Biochemist: The target is a nitroreductase family deazaflavin-dependent oxidoreductase from Pseudonocardiaceae.

Target sequence: MADRYSDPDMGSWNAKITAEFRAGHGKVGGVFADVPLLLLTTVGARSGREFTTPLGYLPDGDRRIIFATNGGQARNPAWYHNLLAQPQVRIEVGTGTQIEEYVCTATVLTGAERDAFWNEQESRAPVFAEYKSKTDRLIPVIALA

Starting minibinder: DLFEMMLKLVALFEAEEDEEFEELLEENDEKVKEALKEVDEGDEDSLQEESDYINMLYEIKWLREQHKKQMAARQ

Predicted complex (target, then binder):
């Protein structure tokens, strides 16, 4: 029997979740149902190929706020470096019956605005305080609009 | 292997085995730190794959926290 916990042909876990997101019109089954998810597609800073990453986000009117926590690791996530090189990114968001696709401009928030969104997210999801405590880097906060 | 550990975390999440979930998450975090020392920083595909794994690992932790809040609110 093939090892059901690995898939050398499919690659990453993100590919699995991306397929589920698209097949379910923005709904990923049970375990992921309680957080708004989007698919972020960025252009690889070196290759120019597209990379798709499922992310939770904080809604803010017409904008969606994402956080480059990388679990508090010292390096920023690869998608953050990609969007610095090419800020025009694509997102897919779902209604449960359809996927809506947008081309967005990614803006790295700074100063008091960045801090306000960080503080709001930390209050809603206390685990973000743990991520902050694990690193000296200022975790980037990005608006997608 | 890290992919297999992610599958176990999801299974523990779904089974609501909180203590085992946290223990495995800590073990996974330590293995991620070790793997990061070995990544080829000149290889975009390797960096992207590792970053995507780390991203999802910590999204699952956030999802667990939000799931607990939603369950409490339904009471």
């Amino acid at each position: 029997m093939a090892d059901r916990y690995s898939d050398p042909d499919m690659g990453s876990w993100n590919a699995k979740i991306t397929a589920e997101f698209r097949a379910g019109h923005g709904k990923v089954g049970g375990v992921f149902a309680d957080v708004p998810l989007l698919l972020l597609t960025t252009v690889g800073a070196r290759s120019g190929r597209e990379f798709t990453t499922p992310l939770g986000y904080l809604p803010d009117g017409d904008r969606r706020i994402i956080f480059a926590t990388n679990g508090g690791q010292a390096r920023n996530p690869a998608w953050y470096h990609n969007l610095l090189a090419q800020p025009q990114v694509r997102i897919e968001v779902g209604t449960g019956t359809q996927i809506e696709e947008y081309v967005c401009t990614a803006t790295v928030l700074t100063g008091a605005e960045r801090d306000a969104f960080w503080n709001e997210q930390e209050s809603r999801a206390p685990v973000f305080a743990e991520y902050k405590s694990k690193t000296d880097r200022l975790i980037p906060v990005i608006a997608l609009a | 292997d890290l992919f297999e550990m992610m599958l176990k975390l999801v299974a523990l999440f779904e089974a609501e085995e909180d203590e085992e979930f946290e223990e495995l998450l800590e073990e996974n975090d330590e293995k991620v730190k070790e793997a990061l020392k070995e990544v080829d920083e000149g290889d975009e595909d390797s960096l992207q794959e590792e970053s995507d794994y780390i991203n999802m690992l910590y999204e699952i932790k956030w999802l667990r926290e939000q799931h607990k809040k939603q369950m409490a609110a339904r009471q």

Structural biologist: Every structure and outcome here is computed, with nothing measured in the lab.

Biochemist: What do Q48->L, S51->Y and N55->W do in the binder's third helix?

Structural biologist: They are predicted to be very damaging. The original residues hydrogen-bond to target N82 and the backbone of A78 and P54, respectively. Bulky or nonpolar replacements probably suit that polar patch poorly, though the design cannot be placed reliably.

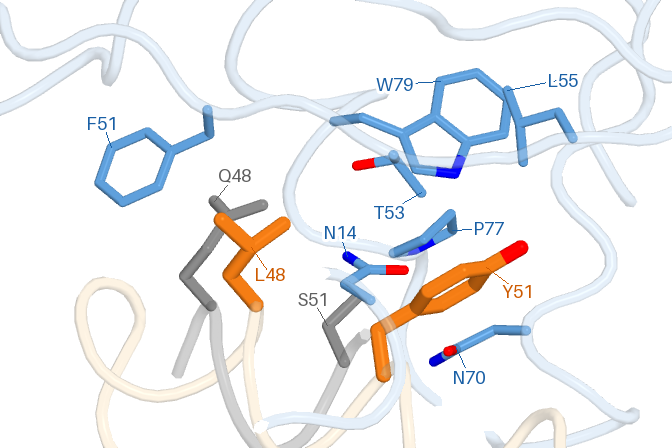
S51->Y and Q48->L near target F51, T53 and P77, with old side chains gray, new ones orange and target residues blue. The close-ups each come from a single predicted structure, whose polar contacts are dashed; a bond that most other predictions lack is treated as absent in the text.

Biochemist: What about L7->E, L36->M and D52->S, one in each helix?

Structural biologist: This design scores below the start. Binder L7 rests on target W13, L36 on Q73, and D52 hydrogen-bonds to N14 and T53. The new contacts are uncertain, but a charge beside the tryptophan may be costly.

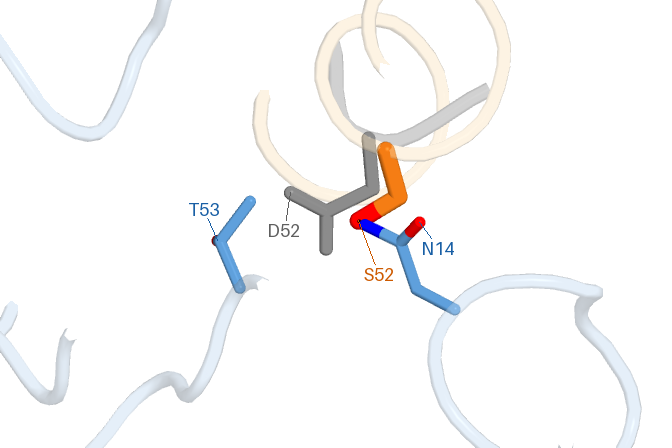
D52->S with target N14 and T53.

Biochemist: And D52->L with L63->Y and H67->N?

Structural biologist: Binding is predicted to weaken sharply, with no dependable pose. The substitutions put at risk D52's hydrogen bonds, L63's packing against target F32 and V35, and H67's bond to target D34.

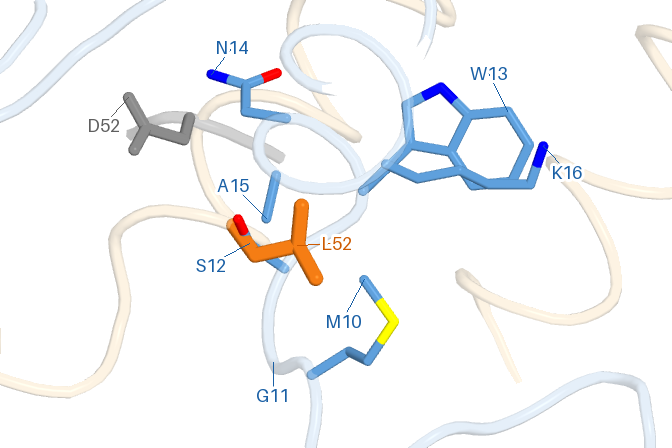
D52->L overlaid on the earlier pose, near target S12, W13 and N14.

Biochemist: How does D52->S fare alongside E22->K and K61->E?

Structural biologist: The calculation strongly disfavors it. Binder E22 has no lasting contact, but K61 forms a salt bridge with target E130. Reversing that charge could cause repulsion, although the new geometry is unresolved.

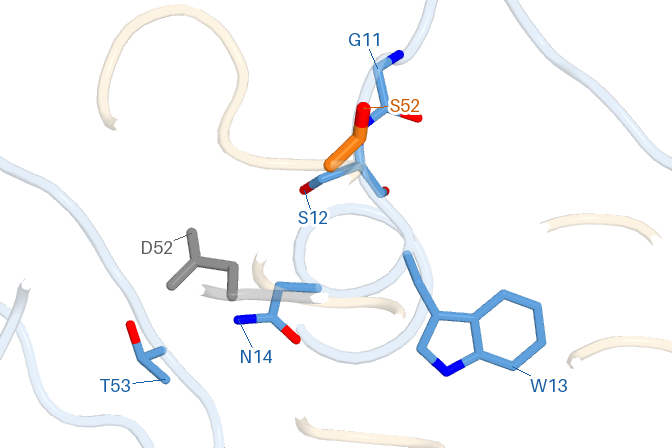
D52->S on the earlier pose, beside target W13, N14 and T53.

Biochemist: What happens with E4->L and E14->I in the first helix, plus Q48->K?

Structural biologist: That scores far below the start. Neither glutamate touches the target steadily, so suspicion falls on Q48, which lies against target F51 and bonds to N82. Without a clear pose, that remains an inference.

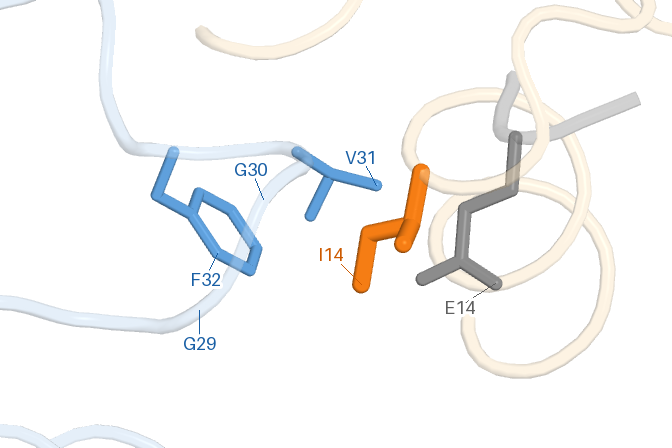
E14->I on the earlier pose, near target G30, V31 and F32.

Biochemist: And V10->T, I54->V and K61->R?

Structural biologist: They are predicted to be tolerated, scoring about level with the start, which remains the best design so far. V54 still meets target N70, and R61 preserves the packing with target V127 and the salt bridge to E130. T10 loses its contact with target W13, while binder E41 gains one with target R75, so losses and gains may balance.

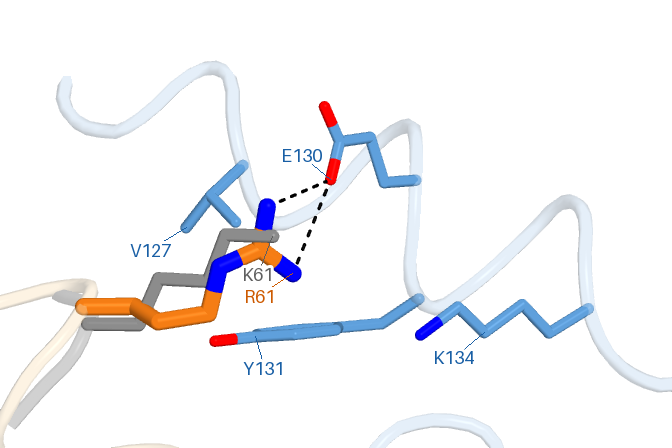
K61->R with target V127 and E130.

Biochemist: What of D43->G in the loop, with S51->N and E65->I?

Structural biologist: This design is predicted to bind much more weakly, and its placement is unclear. D43 and E65 only graze the target, whereas S51 sits against target P77 and A78. Asparagine may fit badly there, or glycine may loosen the loop.

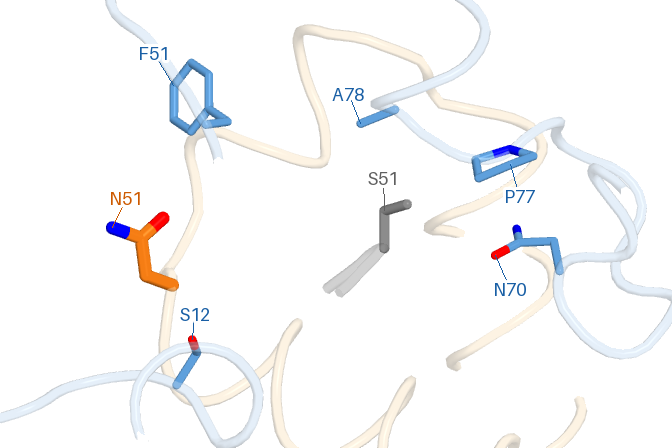
S51->N on the earlier pose, near target P77 and A78.

Biochemist: How about F13->I, D52->L and Y58->N?

Structural biologist: They are disfavored by the calculation. Binder F13 contacts target V31, and Y58 contacts target G71 and Y131. Both rings disappear along with D52's carboxylate, and no trustworthy pose shows what replaces them.

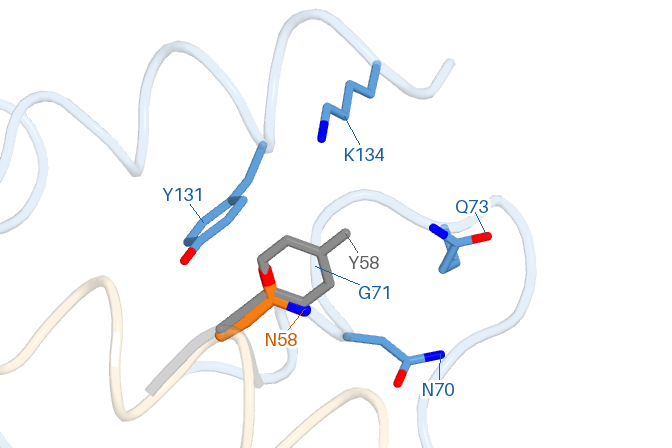
Y58->N with target N70, G71 and Y131.

Biochemist: And L36->V, D52->V and Y58->A?

Structural biologist: These are predicted to strengthen binding greatly, giving the best design so far. V52 trades hydrogen bonds for packing against target S12, W13 and N14. V36 keeps target Q73, while A58 gives up the tyrosine's contacts and just brushes target V31. The binder shifts, bringing its V39 and E41 against target R75. Compact valine may suit this surface, and losing the tyrosine may permit the shift, but neither effect is isolated.

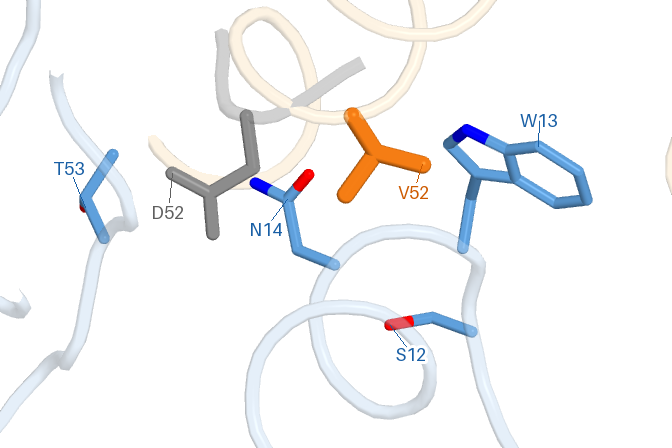
D52->V with target S12, W13, N14 and T53.

Biochemist: From that design, what do D43->S, L47->E and M56->E do?

Structural biologist: They are predicted to be severely damaging. D43 hardly touches the target, but L47 covers target A78 and M56 meets target W13. Burying carboxylates there is probably expensive, though the new arrangement is uncertain.

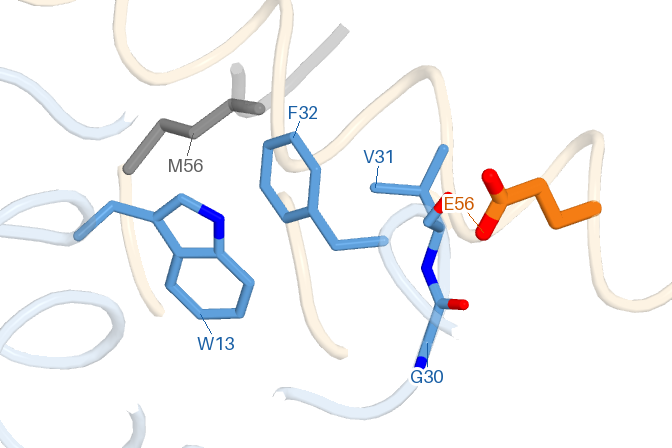
M56->E on the earlier pose, near target W13, V31 and F32.

Biochemist: What about F3->S, L7->W and V36->Q?

Structural biologist: The result scores far below the best design so far, without a settled pose. F3 lies against target W13 and K16, L7 against Y5, and V36 against Q73. Serine may offer too little surface, and tryptophan too much bulk.

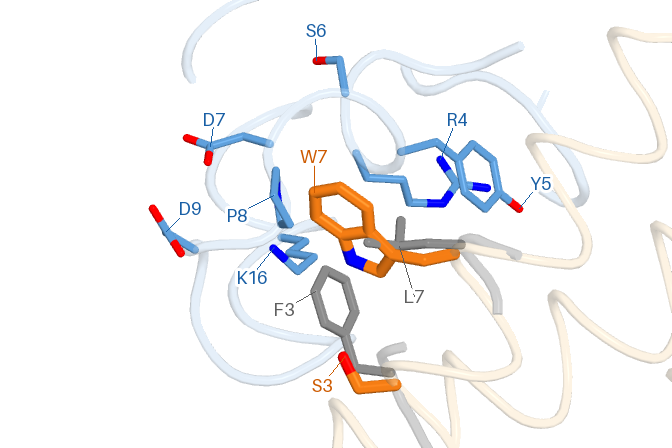
F3->S and L7->W on the earlier pose, near target Y5 and K16.

Biochemist: And D1->S, V10->I and E44->D?

Structural biologist: Predicted binding is much weaker. D1 has no steady partner, and V10 touches target M1 and Y5. E44 hydrogen-bonds to the backbone of target A45, R46 and S47 and pairs with R49. Aspartate keeps the charge but may be too short for that network; its own contacts are unresolved.

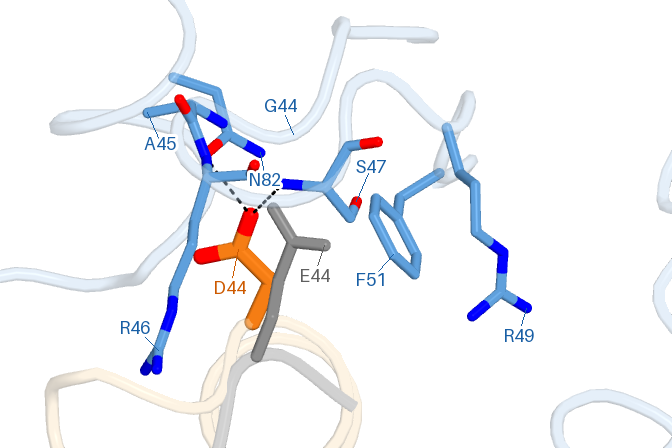
E44->D with target A45, R46, S47 and R49.

Biochemist: How do V39->E, E41->G and E49->L fare?

Structural biologist: They are heavily disfavored by the calculation. E49 only skims target S12, but loop residues V39 and E41 both lean on target R75, with E41 forming a salt bridge. Glycine cannot make that bridge, and no reliable pose shows E39 taking over.

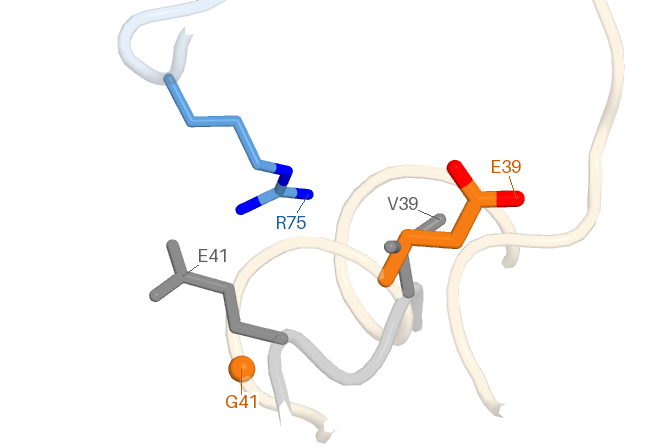
E41->G and V39->E on the earlier pose, beside target R75.

Biochemist: What about V10->L, V36->Y and E59->V?

Structural biologist: This design is predicted to bind far more weakly, in no definite position. E59 pairs with target R4 and hydrogen-bonds to target Y5 and the V31 backbone, which valine's side chain cannot do. The larger residues at binder positions 10 and 36 might also crowd the interface.

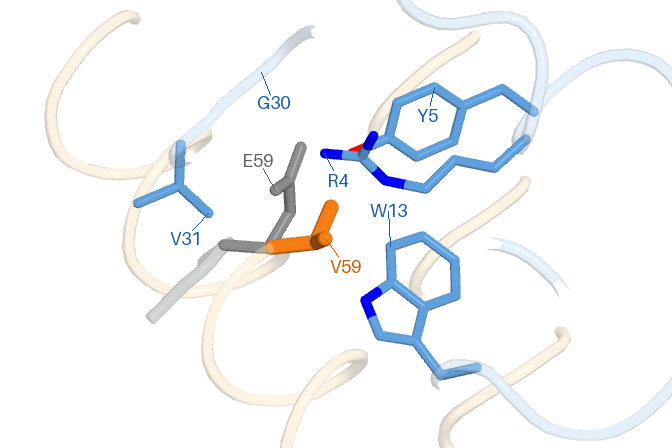
E59->V on the earlier pose, near target R4, Y5 and V31.

Biochemist: And F3->L, S51->Q and I54->V?

Structural biologist: Together they are predicted to be advantageous, and all carry forward. In the shifted pose, S51 bonds only to target N14; the longer Q51 also reaches target T53 and the backbone of A78 and W79. L3 keeps target W13 and exchanges K16 for G11 and S12, while V54 keeps target N70 but loses G71. Glutamine's reach plausibly contributes.

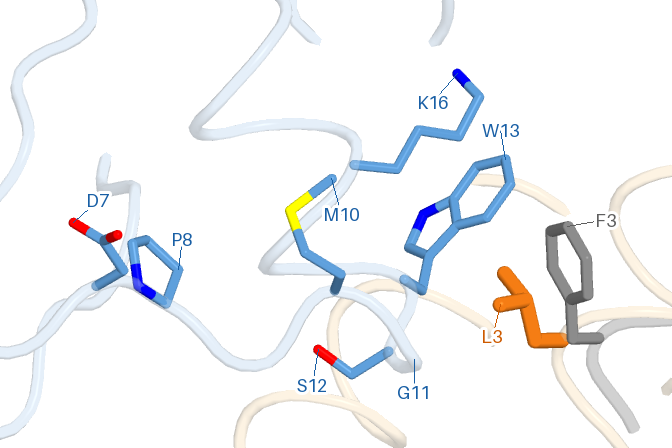
F3->L with target G11, S12, W13 and K16.

Biochemist: What follows from E41->D, E44->Y and E59->Y?

Structural biologist: They score far below the best design so far. The glutamates engage target R75, the A45 to S47 loop, and the V31 backbone, respectively. No convincing pose emerges, but tyrosine seems ill suited to replace a carboxylate held by backbone hydrogen bonds.

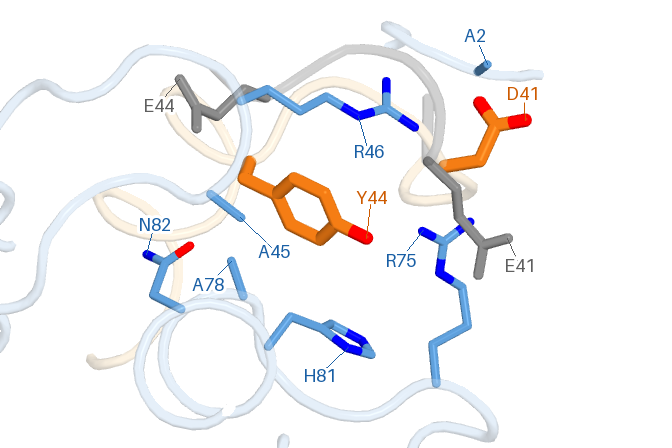
E44->Y and E41->D with target A45, R46 and R75.

Biochemist: How about N28->L and K37->A in the second helix, with V54->I?

Structural biologist: This design is predicted to bind more tightly and becomes the best design so far. Restored I54 regains target G71 alongside N70, and binder Q48 gains hydrogen bonds to target T53 and the T52 backbone. Positions 28 and 37 have no steady target contact before or after, so contacts do not explain any part they play.

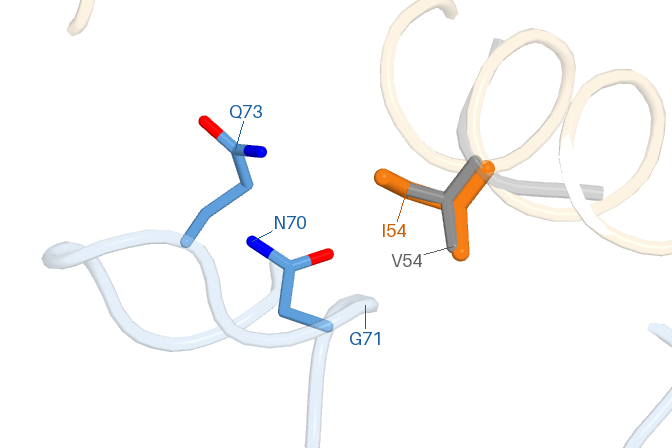
V54->I with target N70, G71 and Q73.

Biochemist: And L7->E, E44->Q and V52->K?

Structural biologist: The calculation strongly disfavors them and leaves the pose uncertain. L7 touches target K16, and V52 nestles against target D9, S12, W13 and N14, where lysine may not fit. Glutamine also lacks the charge for E44's salt bridge to target R49.

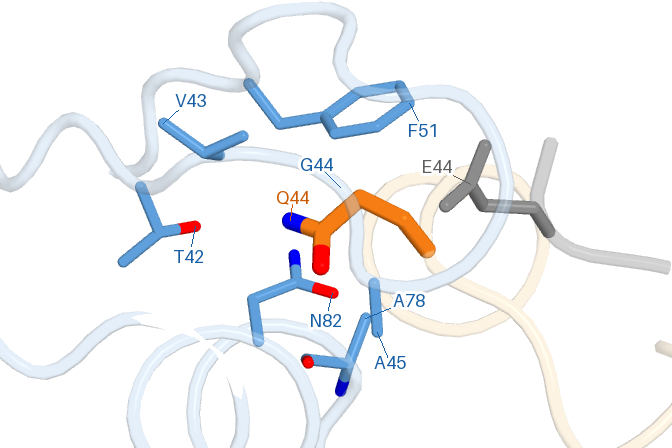
E44->Q on the earlier pose, near target G44, A45 and F51.

Biochemist: Which design is best overall?

Structural biologist: The one carrying F3->L, N28->L, L36->V, K37->A, S51->Q, D52->V and Y58->A, with I54 restored. It scores far above the start.

Final sequence: DLLEMMLKLVALFEAEEDEEFEELLEELDEKVKEAVAEVDEGDEDSLQEEQVYINMLAEIKWLREQHKKQMAARQ

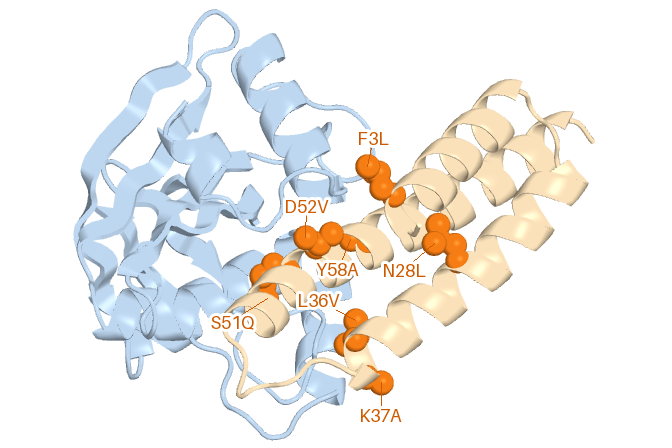
The final complex, with the target pale blue, the binder pale orange and side chains that differ from the start as orange spheres.

Biochemist: What does this target want from a binder?

Structural biologist: The predictions favor an interface carried by the third helix and the loop before it, though the substitutions come in groups, so individual roles are inferred. They favor glutamate at binder position 44 for the target's A45 to S47 loop and R49, and at 41 for target R75. Glutamines at 48 and 51 supply hydrogen bonds around target T53 and N70, and glutamate at 59 meets the target's V31 backbone.

Around target W13, they favor nonpolar side chains: binder L3, M56 and a compact V52. Isoleucine at 54 covers target N70 and G71, and a small alanine at 58 accompanies the shifted pose. They argue against replacing E44, even conservatively, putting charges at 47 or 56, and using leucine or lysine at 48 or 52.